# Recognition of a periplasmic or secreted lipoprotein by a minibinder

The target is a periplasmic or secreted lipoprotein, or one domain of it: MGRLSGFSYREVTKKLRRAGFEFYRSGKGDHEIWFNLATKHTTTIPHHKTIKEGTLRAILQQAQIPVEDFLNL

The starting binder is: QNEYELFAIIILNMLNFAKIFIKVIKEHPEYDKDDLRESAKGTLDIVKDILKEAKNDEKYRKKILKGLGIDEKEFNKRIKNYEKKVKEIEKELQ

This is the structural model for those sequences.
């Protein structure tokens, strides 16, 4: 399924903020830690123009955000 | 919440995230494996940077010790364990 194809960094981070995540810090290689203080969940996001579907699926799995919820954020 | 209390939570969550990329690689052969490996490596590189900072910056380390309520002996033990887990995951990614 291509349901998670074609999302930009801007779209992904906008939806993550709506889910309660905030930028925490960055490291080498353009990867950023995002953290939800209320749930203590984290995820790591590459600061790339487009986030590939497999990477986005892993991001959502770590953030514990169901795909359907993410699409509706 | 005090970021120094969160140190262990963040490290363990990030190690778990790197393992999630390995799971996605196995479960989704249709995805770009090189992209997923790069993402896992990026996650592990951040863990390594945080561990290096904790080992090399005495002021930061002392705040972590206070936040976690542990002594330097326990801190060193935990750091070595985290480094071991990073190496295990890097090996699994190959």
């Amino acid at each position: 399924m291509g349901r998670l194809s074609g999302f930009s960094y801007r779209e992904v981070t906008k939806k993550l903020r709506r889910a309660g995540f905030e930028f925490y810090r960055s490291g080498k290689g353009d990867h950023e830690i995002w953290f939800n203080l209320a749930t203590k969940h984290t995820t790591t996001i590459p600061h790339h123009k487009t986030i590939k579907e497999g990477t986005l699926r892993a991001i959502l799995q770590q953030a514990q955000i169901p795909v359907e919820d993410f699409l509706n954020l | 919440q005090n970021e120094y209390e969160l140190f262990a939570i963040i490290i363990l969550n990030m190690l778990n995230f790197a393992k999630i990329f390995i799971k996605v690689i196995k479960e989704h052969p249709e995805y770009d494996k090189d992209d997923l490996r790069e993402s896992a490596k990026g996650t592990l590189d951040i863990v390594k940077d945080i561990l290096k900072e904790a080992k090399n910056d005495e002021k930061y380390r002392k705040k972590i010790l206070k936040g976690l309520g542990i002594d330097e002996k326990e801190f060193n033990k935990r750091i070595k364990n985290y480094e071991k887990k990073v190496k295990e995951i890097e090996k699994e990614l190959q």

All structures and binding effects here are predictions, obtained by scoring modelled interfaces rather than by measurement.

## The two helices and their connecting loop

The first design carries H28I/G42L, and predicted binding is much weaker than for the starting binder, which remains the working design. Originally, loop residue H28 rests against target R57, and G42 in helix 2 grazes target H31. The variant cannot be placed reliably, so crowding by leucine where glycine had no side chain is only a possible explanation.

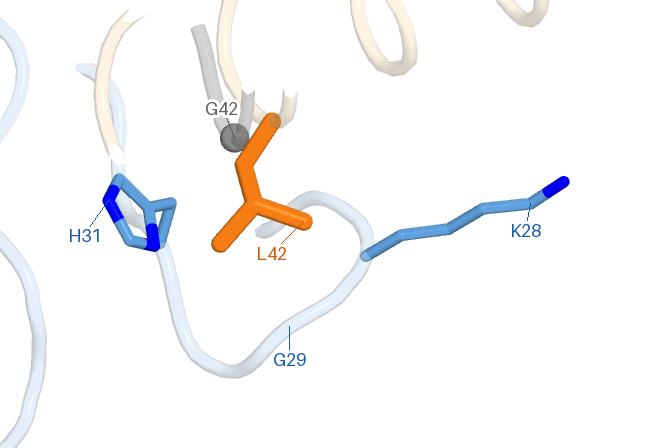
G42L near target K28, G29 and H31, with the old residue in gray, the new side chain in orange and target residues in blue. Here and below, any dashes link polar atoms that lie close in one sampled model; the description keeps to bonds found in a majority of the models.

N13Y/L36N is expected to reduce affinity greatly. In helix 1, N13 hydrogen-bonds to the backbone of target K40 and lies against target T42, while L36 in helix 2 covers target G54. No dependable pose emerges for the variant. Tyrosine may be too bulky for the first site, or asparagine too polar for the second.

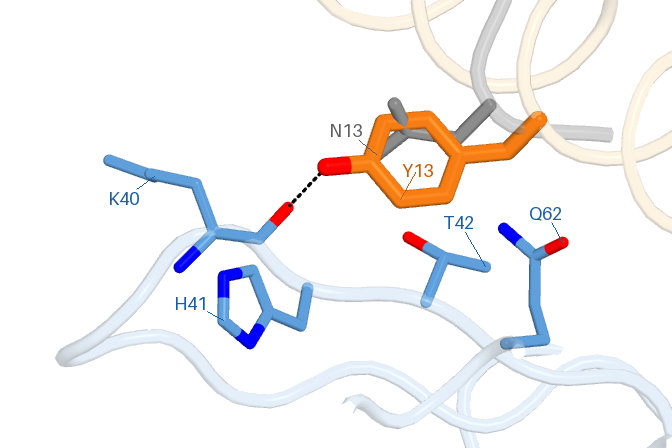
N13Y among target K40, H41, T42 and Q62.

With L36H/T43Q, the design is far inferior by the score. It gives up the leucine over target G54 and lengthens binder T43, which only brushes target T44. Its placement is uncertain, though both changes could hinder a close approach by helix 2.

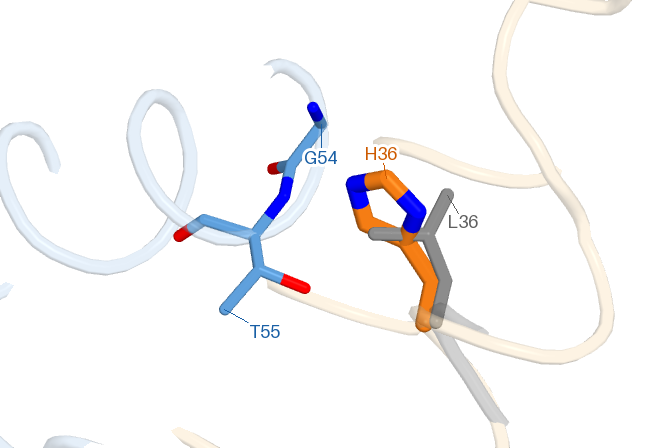
L36H beside target G54 and T55, with the variant superimposed on the earlier pose.

N16G/K23N/E53A is predicted to be tolerated, but offers no gain and is not kept. Binder N16 gives up its hydrogen bond to target Q62, binder K23 its marginal contact with target Q61, and binder E53 its salt bridge to target R25. These polar interactions appear dispensable, perhaps because water competes for them.

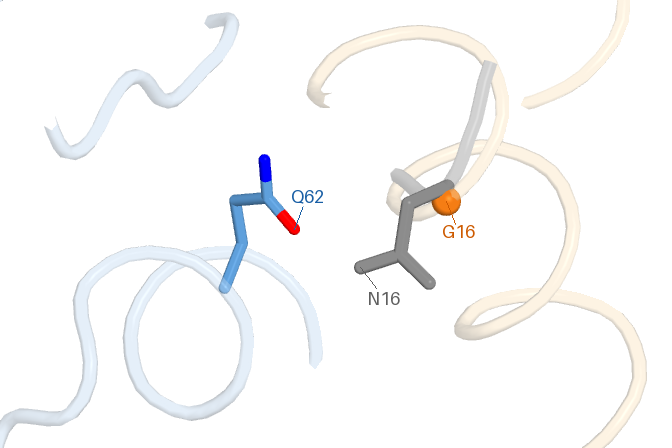
N16G next to target Q62.

The modelled interaction gets much weaker with N13D/Y31K/T43D, and no reliable complex results. The binder's loop loses Y31, which spans target E53, G54 and R57 and hydrogen-bonds to that arginine. Lysine could repel the arginine, while aspartate at binder position 13 cannot donate a side-chain hydrogen bond to the target backbone as asparagine can.

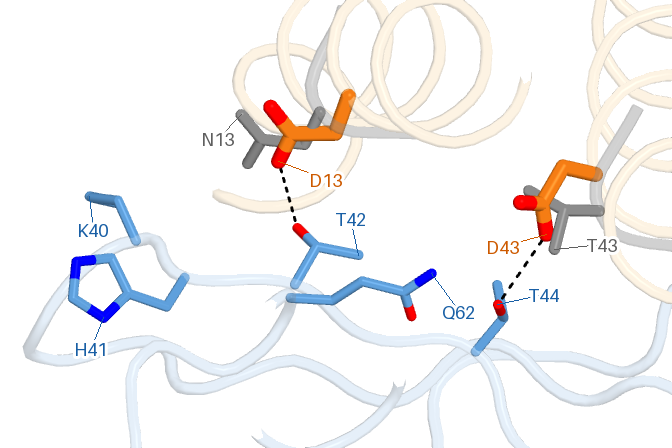
N13D and T43D with target K40, H41, T42, T44 and Q62.

## The amino-terminal edge

N2S/Y4D/L51V leaves predicted binding essentially unchanged and is not carried forward. None of these binder positions touches the target consistently, before or after mutation. Elsewhere, binder L6 loses contact with target K40 and binder I50 with target R25, apparently at little cost.

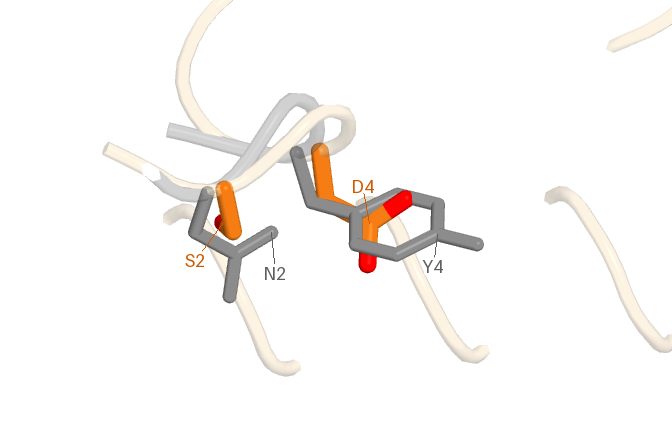
N2S and Y4D, with no target residue near enough to draw.

L6F/L36R is predicted to be damaging. Binder F6 keeps the leucine's contacts with target F35 and K40 and also reaches target L37, while binder R36 still covers target G54. However, the hydrogen bond from binder S39 to target T55 disappears. Extra packing at the edge may not compensate for a disturbance along helix 2.

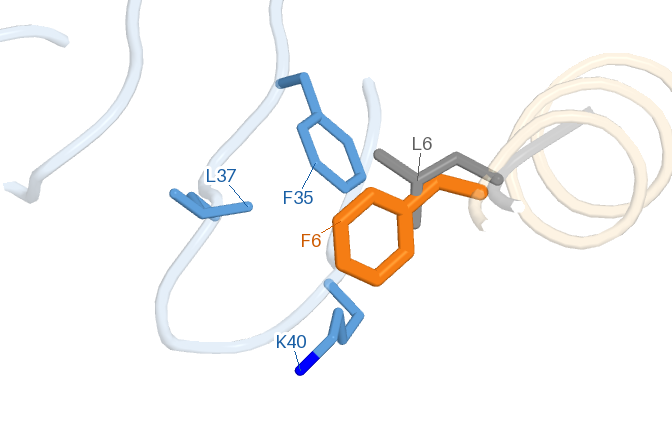
L6F against target F35, L37 and K40.

Predicted binding is weaker for I9D/E38K. Binder D9 turns a glancing contact with target K40 into a salt bridge, and position 38 in helix 2 loses its faint contact with target H31. The salt bridge to target K52 passes from binder D32 to D35, and binder S39 again loses its bond to target T55. The new charge pair seems insufficient to offset these changes.

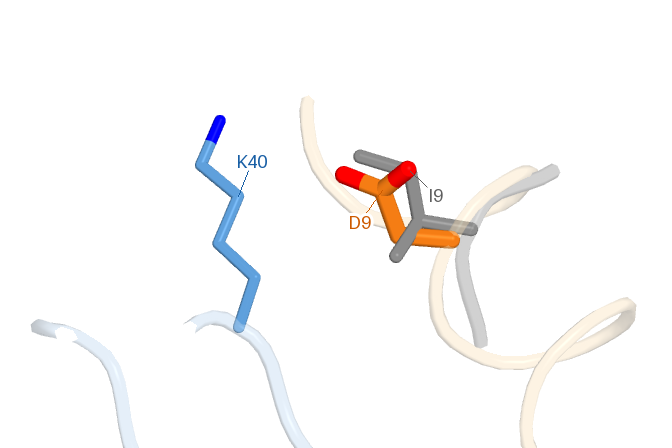
I9D beside target K40.

## The face toward the target's strands and helix

N16R/I46S is expected to enhance affinity greatly, and becomes the working design. Binder R16 preserves the hydrogen bond to target Q62. In helix 2, I46 lay against target H31 and I33, whereas S46 meets target G27 and hydrogen-bonds to the backbone of target K28. Binder T43 now bonds to target T44, and binder D45 contacts target K28. The small serine may let helix 2 settle closer, although neither mutation is tested alone.

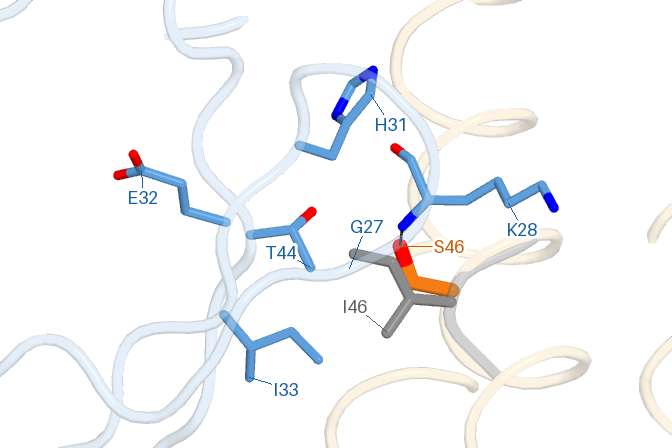
I46S among target G27, K28, H31, I33 and T44.

Against this new working design, F21D/S39N/G42A is far inferior by the score. Binder F21 in helix 1 had covered target T55 and A58; aspartate instead hydrogen-bonds to target Q62. Binder N39 and A42 both engage target H31, but binder F17 slips off target T44 and A58. The lost nonpolar packing plausibly outweighs the added hydrogen bonds.

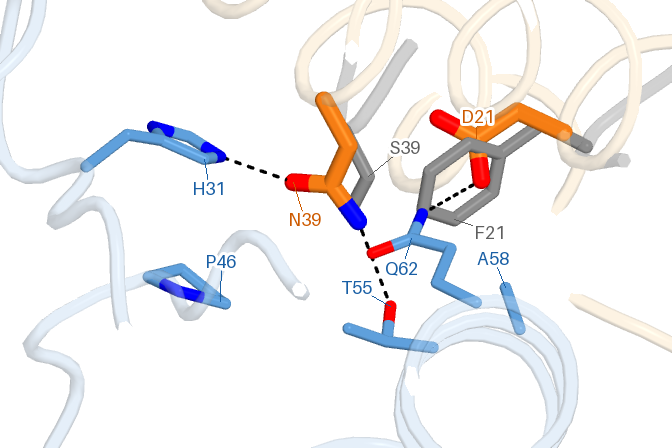
S39N and F21D with target H31, P46, T55, A58 and Q62.

R16L/V24L/H28D makes the modelled interaction much weaker. Binder L24 still meets target A58, but binder L16 cannot keep the hydrogen bond to target Q62. Binder D28 loses contact with target R57 despite their complementary charges. Binder T43 also separates from target T44, suggesting that the disturbance reaches the other helix.

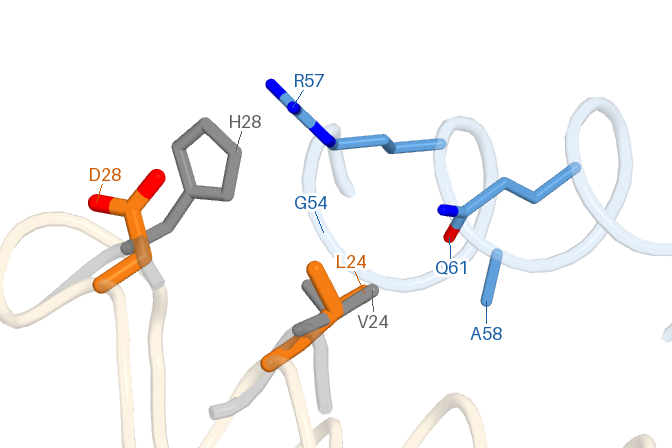
V24L and H28D near target G54, R57, A58 and Q61.

Q1W/I10F/N13L is predicted to be highly damaging. Binder W1 reaches target Y24, while position 10 moves from target Y24 and F35 to G27 and I33. Binder L13 still touches target T42 but lacks the asparagine's hydrogen bond to that residue's backbone. The changed partners suggest that helix 1 has shifted across the strands.

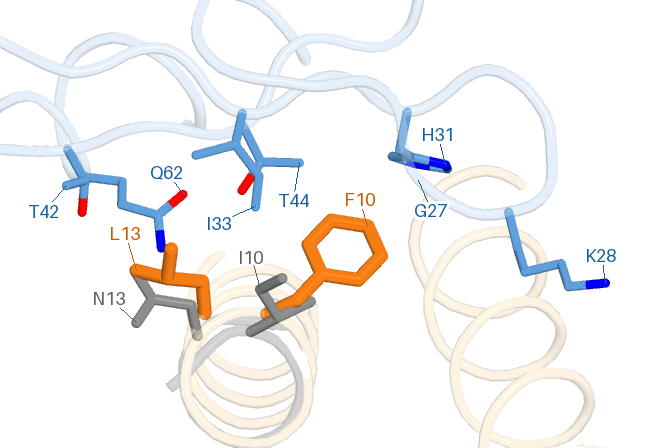
N13L and I10F near target G27, I33, T42 and Q62, with the old binder superimposed on the new pose.

For Q1Y/F21Y, predicted binding is much weaker. Binder Y1 makes fuller contact with target L37 and K40, and binder Y21 retains the phenylalanine's partners, target T55 and A58. Packing is lost between binder L6 and target K40, and between binder T43 and target T44. The added hydroxyl at position 21 may fit poorly, but the contacts do not explain so large an effect.

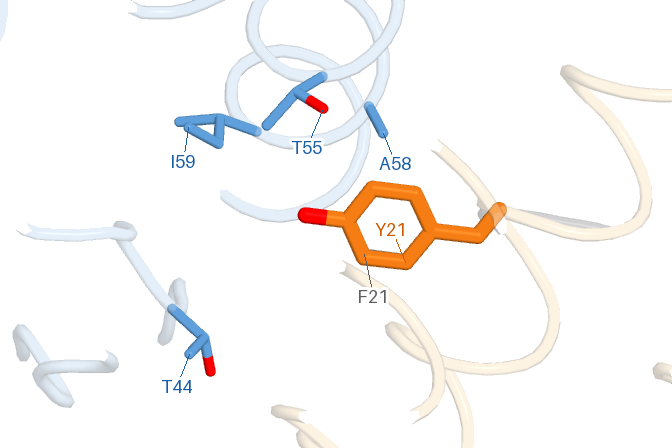
F21Y among target T44, T55, A58 and I59.

F17I/Y31R is expected to reduce affinity sharply. The ring of binder F17 spans target T43, T44, A58, I59 and Q62, whereas isoleucine reaches only target T42, T43 and Q62. In the loop, binder R31 replaces the tyrosine's packing and hydrogen bond with a positive charge near target R57. Repulsion and reduced coverage may both contribute.

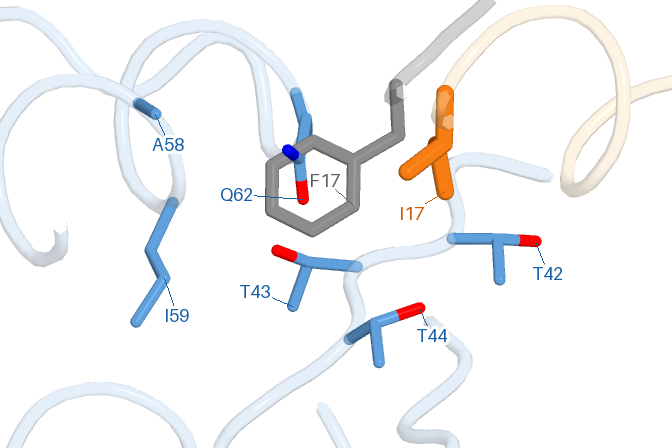
F17I surrounded by target T42, T43, T44, A58, I59 and Q62.

The design with R16K/F21W/G42I is far inferior by the score. Lysine preserves the charge at binder position 16 but not the bond to target Q62. Binder W21 still covers target T55 and A58, and binder I42 meets target K28 and H31, yet binder F17 loses target A58 and I59. The larger side chains may wedge the surfaces apart.

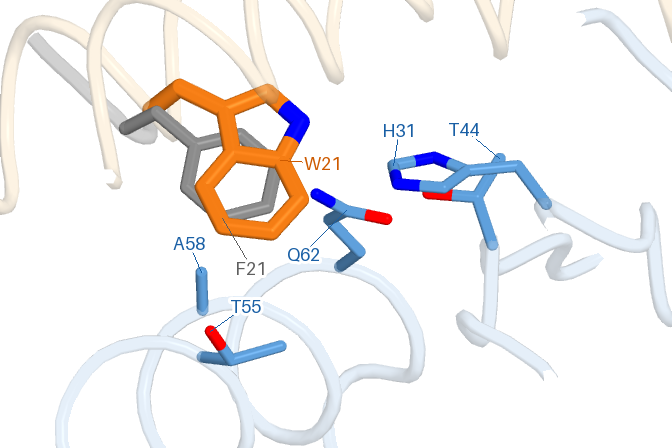
F21W with target H31, T44, T55, A58 and Q62.

## The flanks and centre of the interface

Predicted binding is stronger with I10K/H28Y, and both mutations join the working design. Binder K10 lies against target Y24 and F35 as isoleucine did; lysine can offer aromatic rings both a hydrocarbon stem and a positive charge. Binder Y28 keeps the histidine's contact with target R57 and adds a hydrogen bond, while binder V24 also reaches that arginine. Either flank could account for the gain.

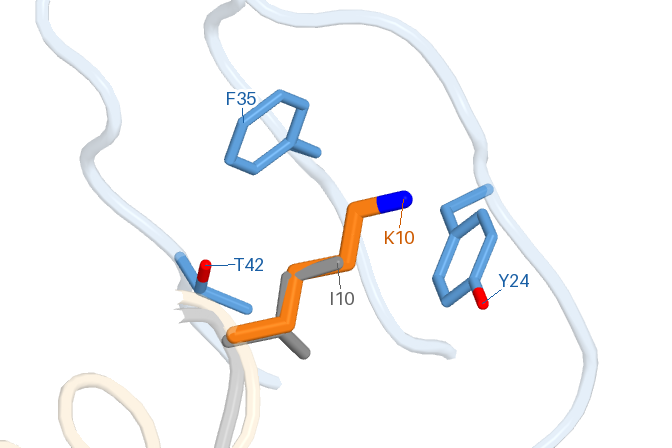
I10K beside target Y24, F35 and T42.

F17D/D34E/S39N is superior by the score and is carried forward. Binder D17 exchanges broad aromatic packing for hydrogen bonds to target T42 and the backbone of target T43, while binder F21 gains contact with target T44 and Q62. Binder N39 keeps the serine's bond to target T55, adds one to target H31 and touches target P46. Position 34 remains without a steady partner. S39N earlier accompanied a large predicted loss, so these polar contacts may pay off only while binder F21, G42 or both are retained.

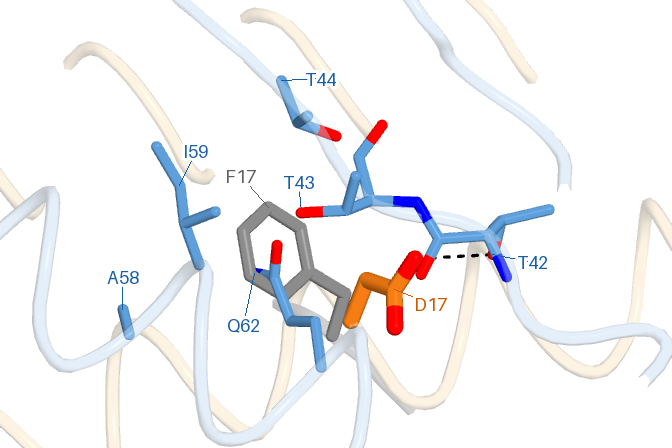
F17D among target T42, T43, T44, A58, I59 and Q62.

Y28L/E38W is predicted to be tolerated without clear benefit, so the working design stands. Binder L28 rests on target R57 as tyrosine did. Where binder E38 only skimmed target H31, tryptophan covers target G29, H31 and H48, but binder L36 loses target G54. A broader contact does not necessarily mean stronger predicted binding.

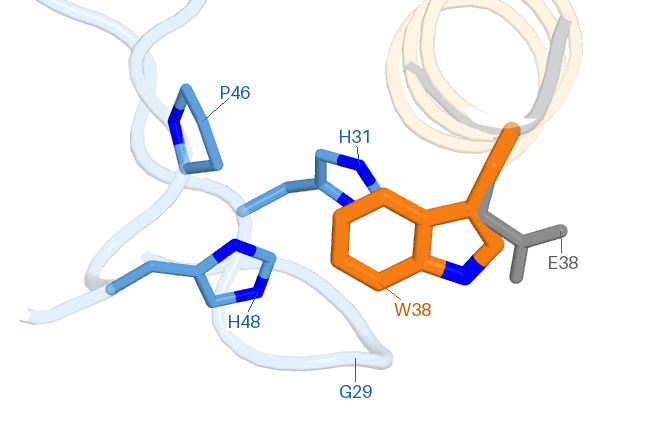
E38W near target G29, H31, P46 and H48.

## The interface as a whole

The best design combines I10K/N16R/F17D/H28Y/D34E/S39N/I46S, and its predicted binding is much stronger than that of the starting binder.

Its sequence is: QNEYELFAIKILNMLRDAKIFIKVIKEYPEYDKEDLRENAKGTLDSVKDILKEAKNDEKYRKKILKGLGIDEKEFNKRIKNYEKKVKEIEKELQ

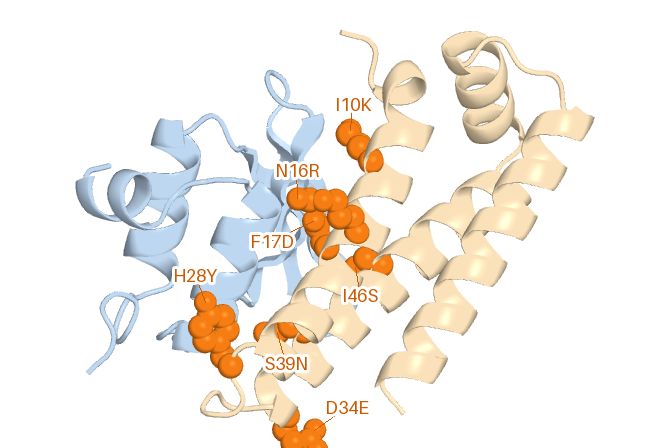
The final complex, with the target in pale blue, the binder in pale orange and side chains that differ from the start as orange spheres.

This interface is modelled with confidence, but every mutation arrived with others, so individual preferences remain inferences. Along the target strand from K40 to T44, the predictions favor short hydrogen-bonding side chains: binder N13, D17 and T43. Binder N39 extends this polar recognition to target H31 and T55.

Against the target helix from G54 to Q62, they favor nonpolar packing by binder I20, F21, V24 and L36. Target R57 is well served by binder Y31, together with tyrosine or leucine at position 28. At the opposite flank, binder L6 and K10 cover the aromatic patch formed by target Y24 and F35. The largest predicted gain pairs binder R16 with the small S46, although in the final model R16 has no steady contact and S46 rests on target I33.

The predictions discourage replacing binder N13, F21 or L36, enlarging binder G42, or putting a positive charge at binder position 31. Added bulk and peripheral salt bridges bring no dependable benefit. They favor instead a close fit, with compact polar groups along the target's strand and well-sized nonpolar groups against its helix.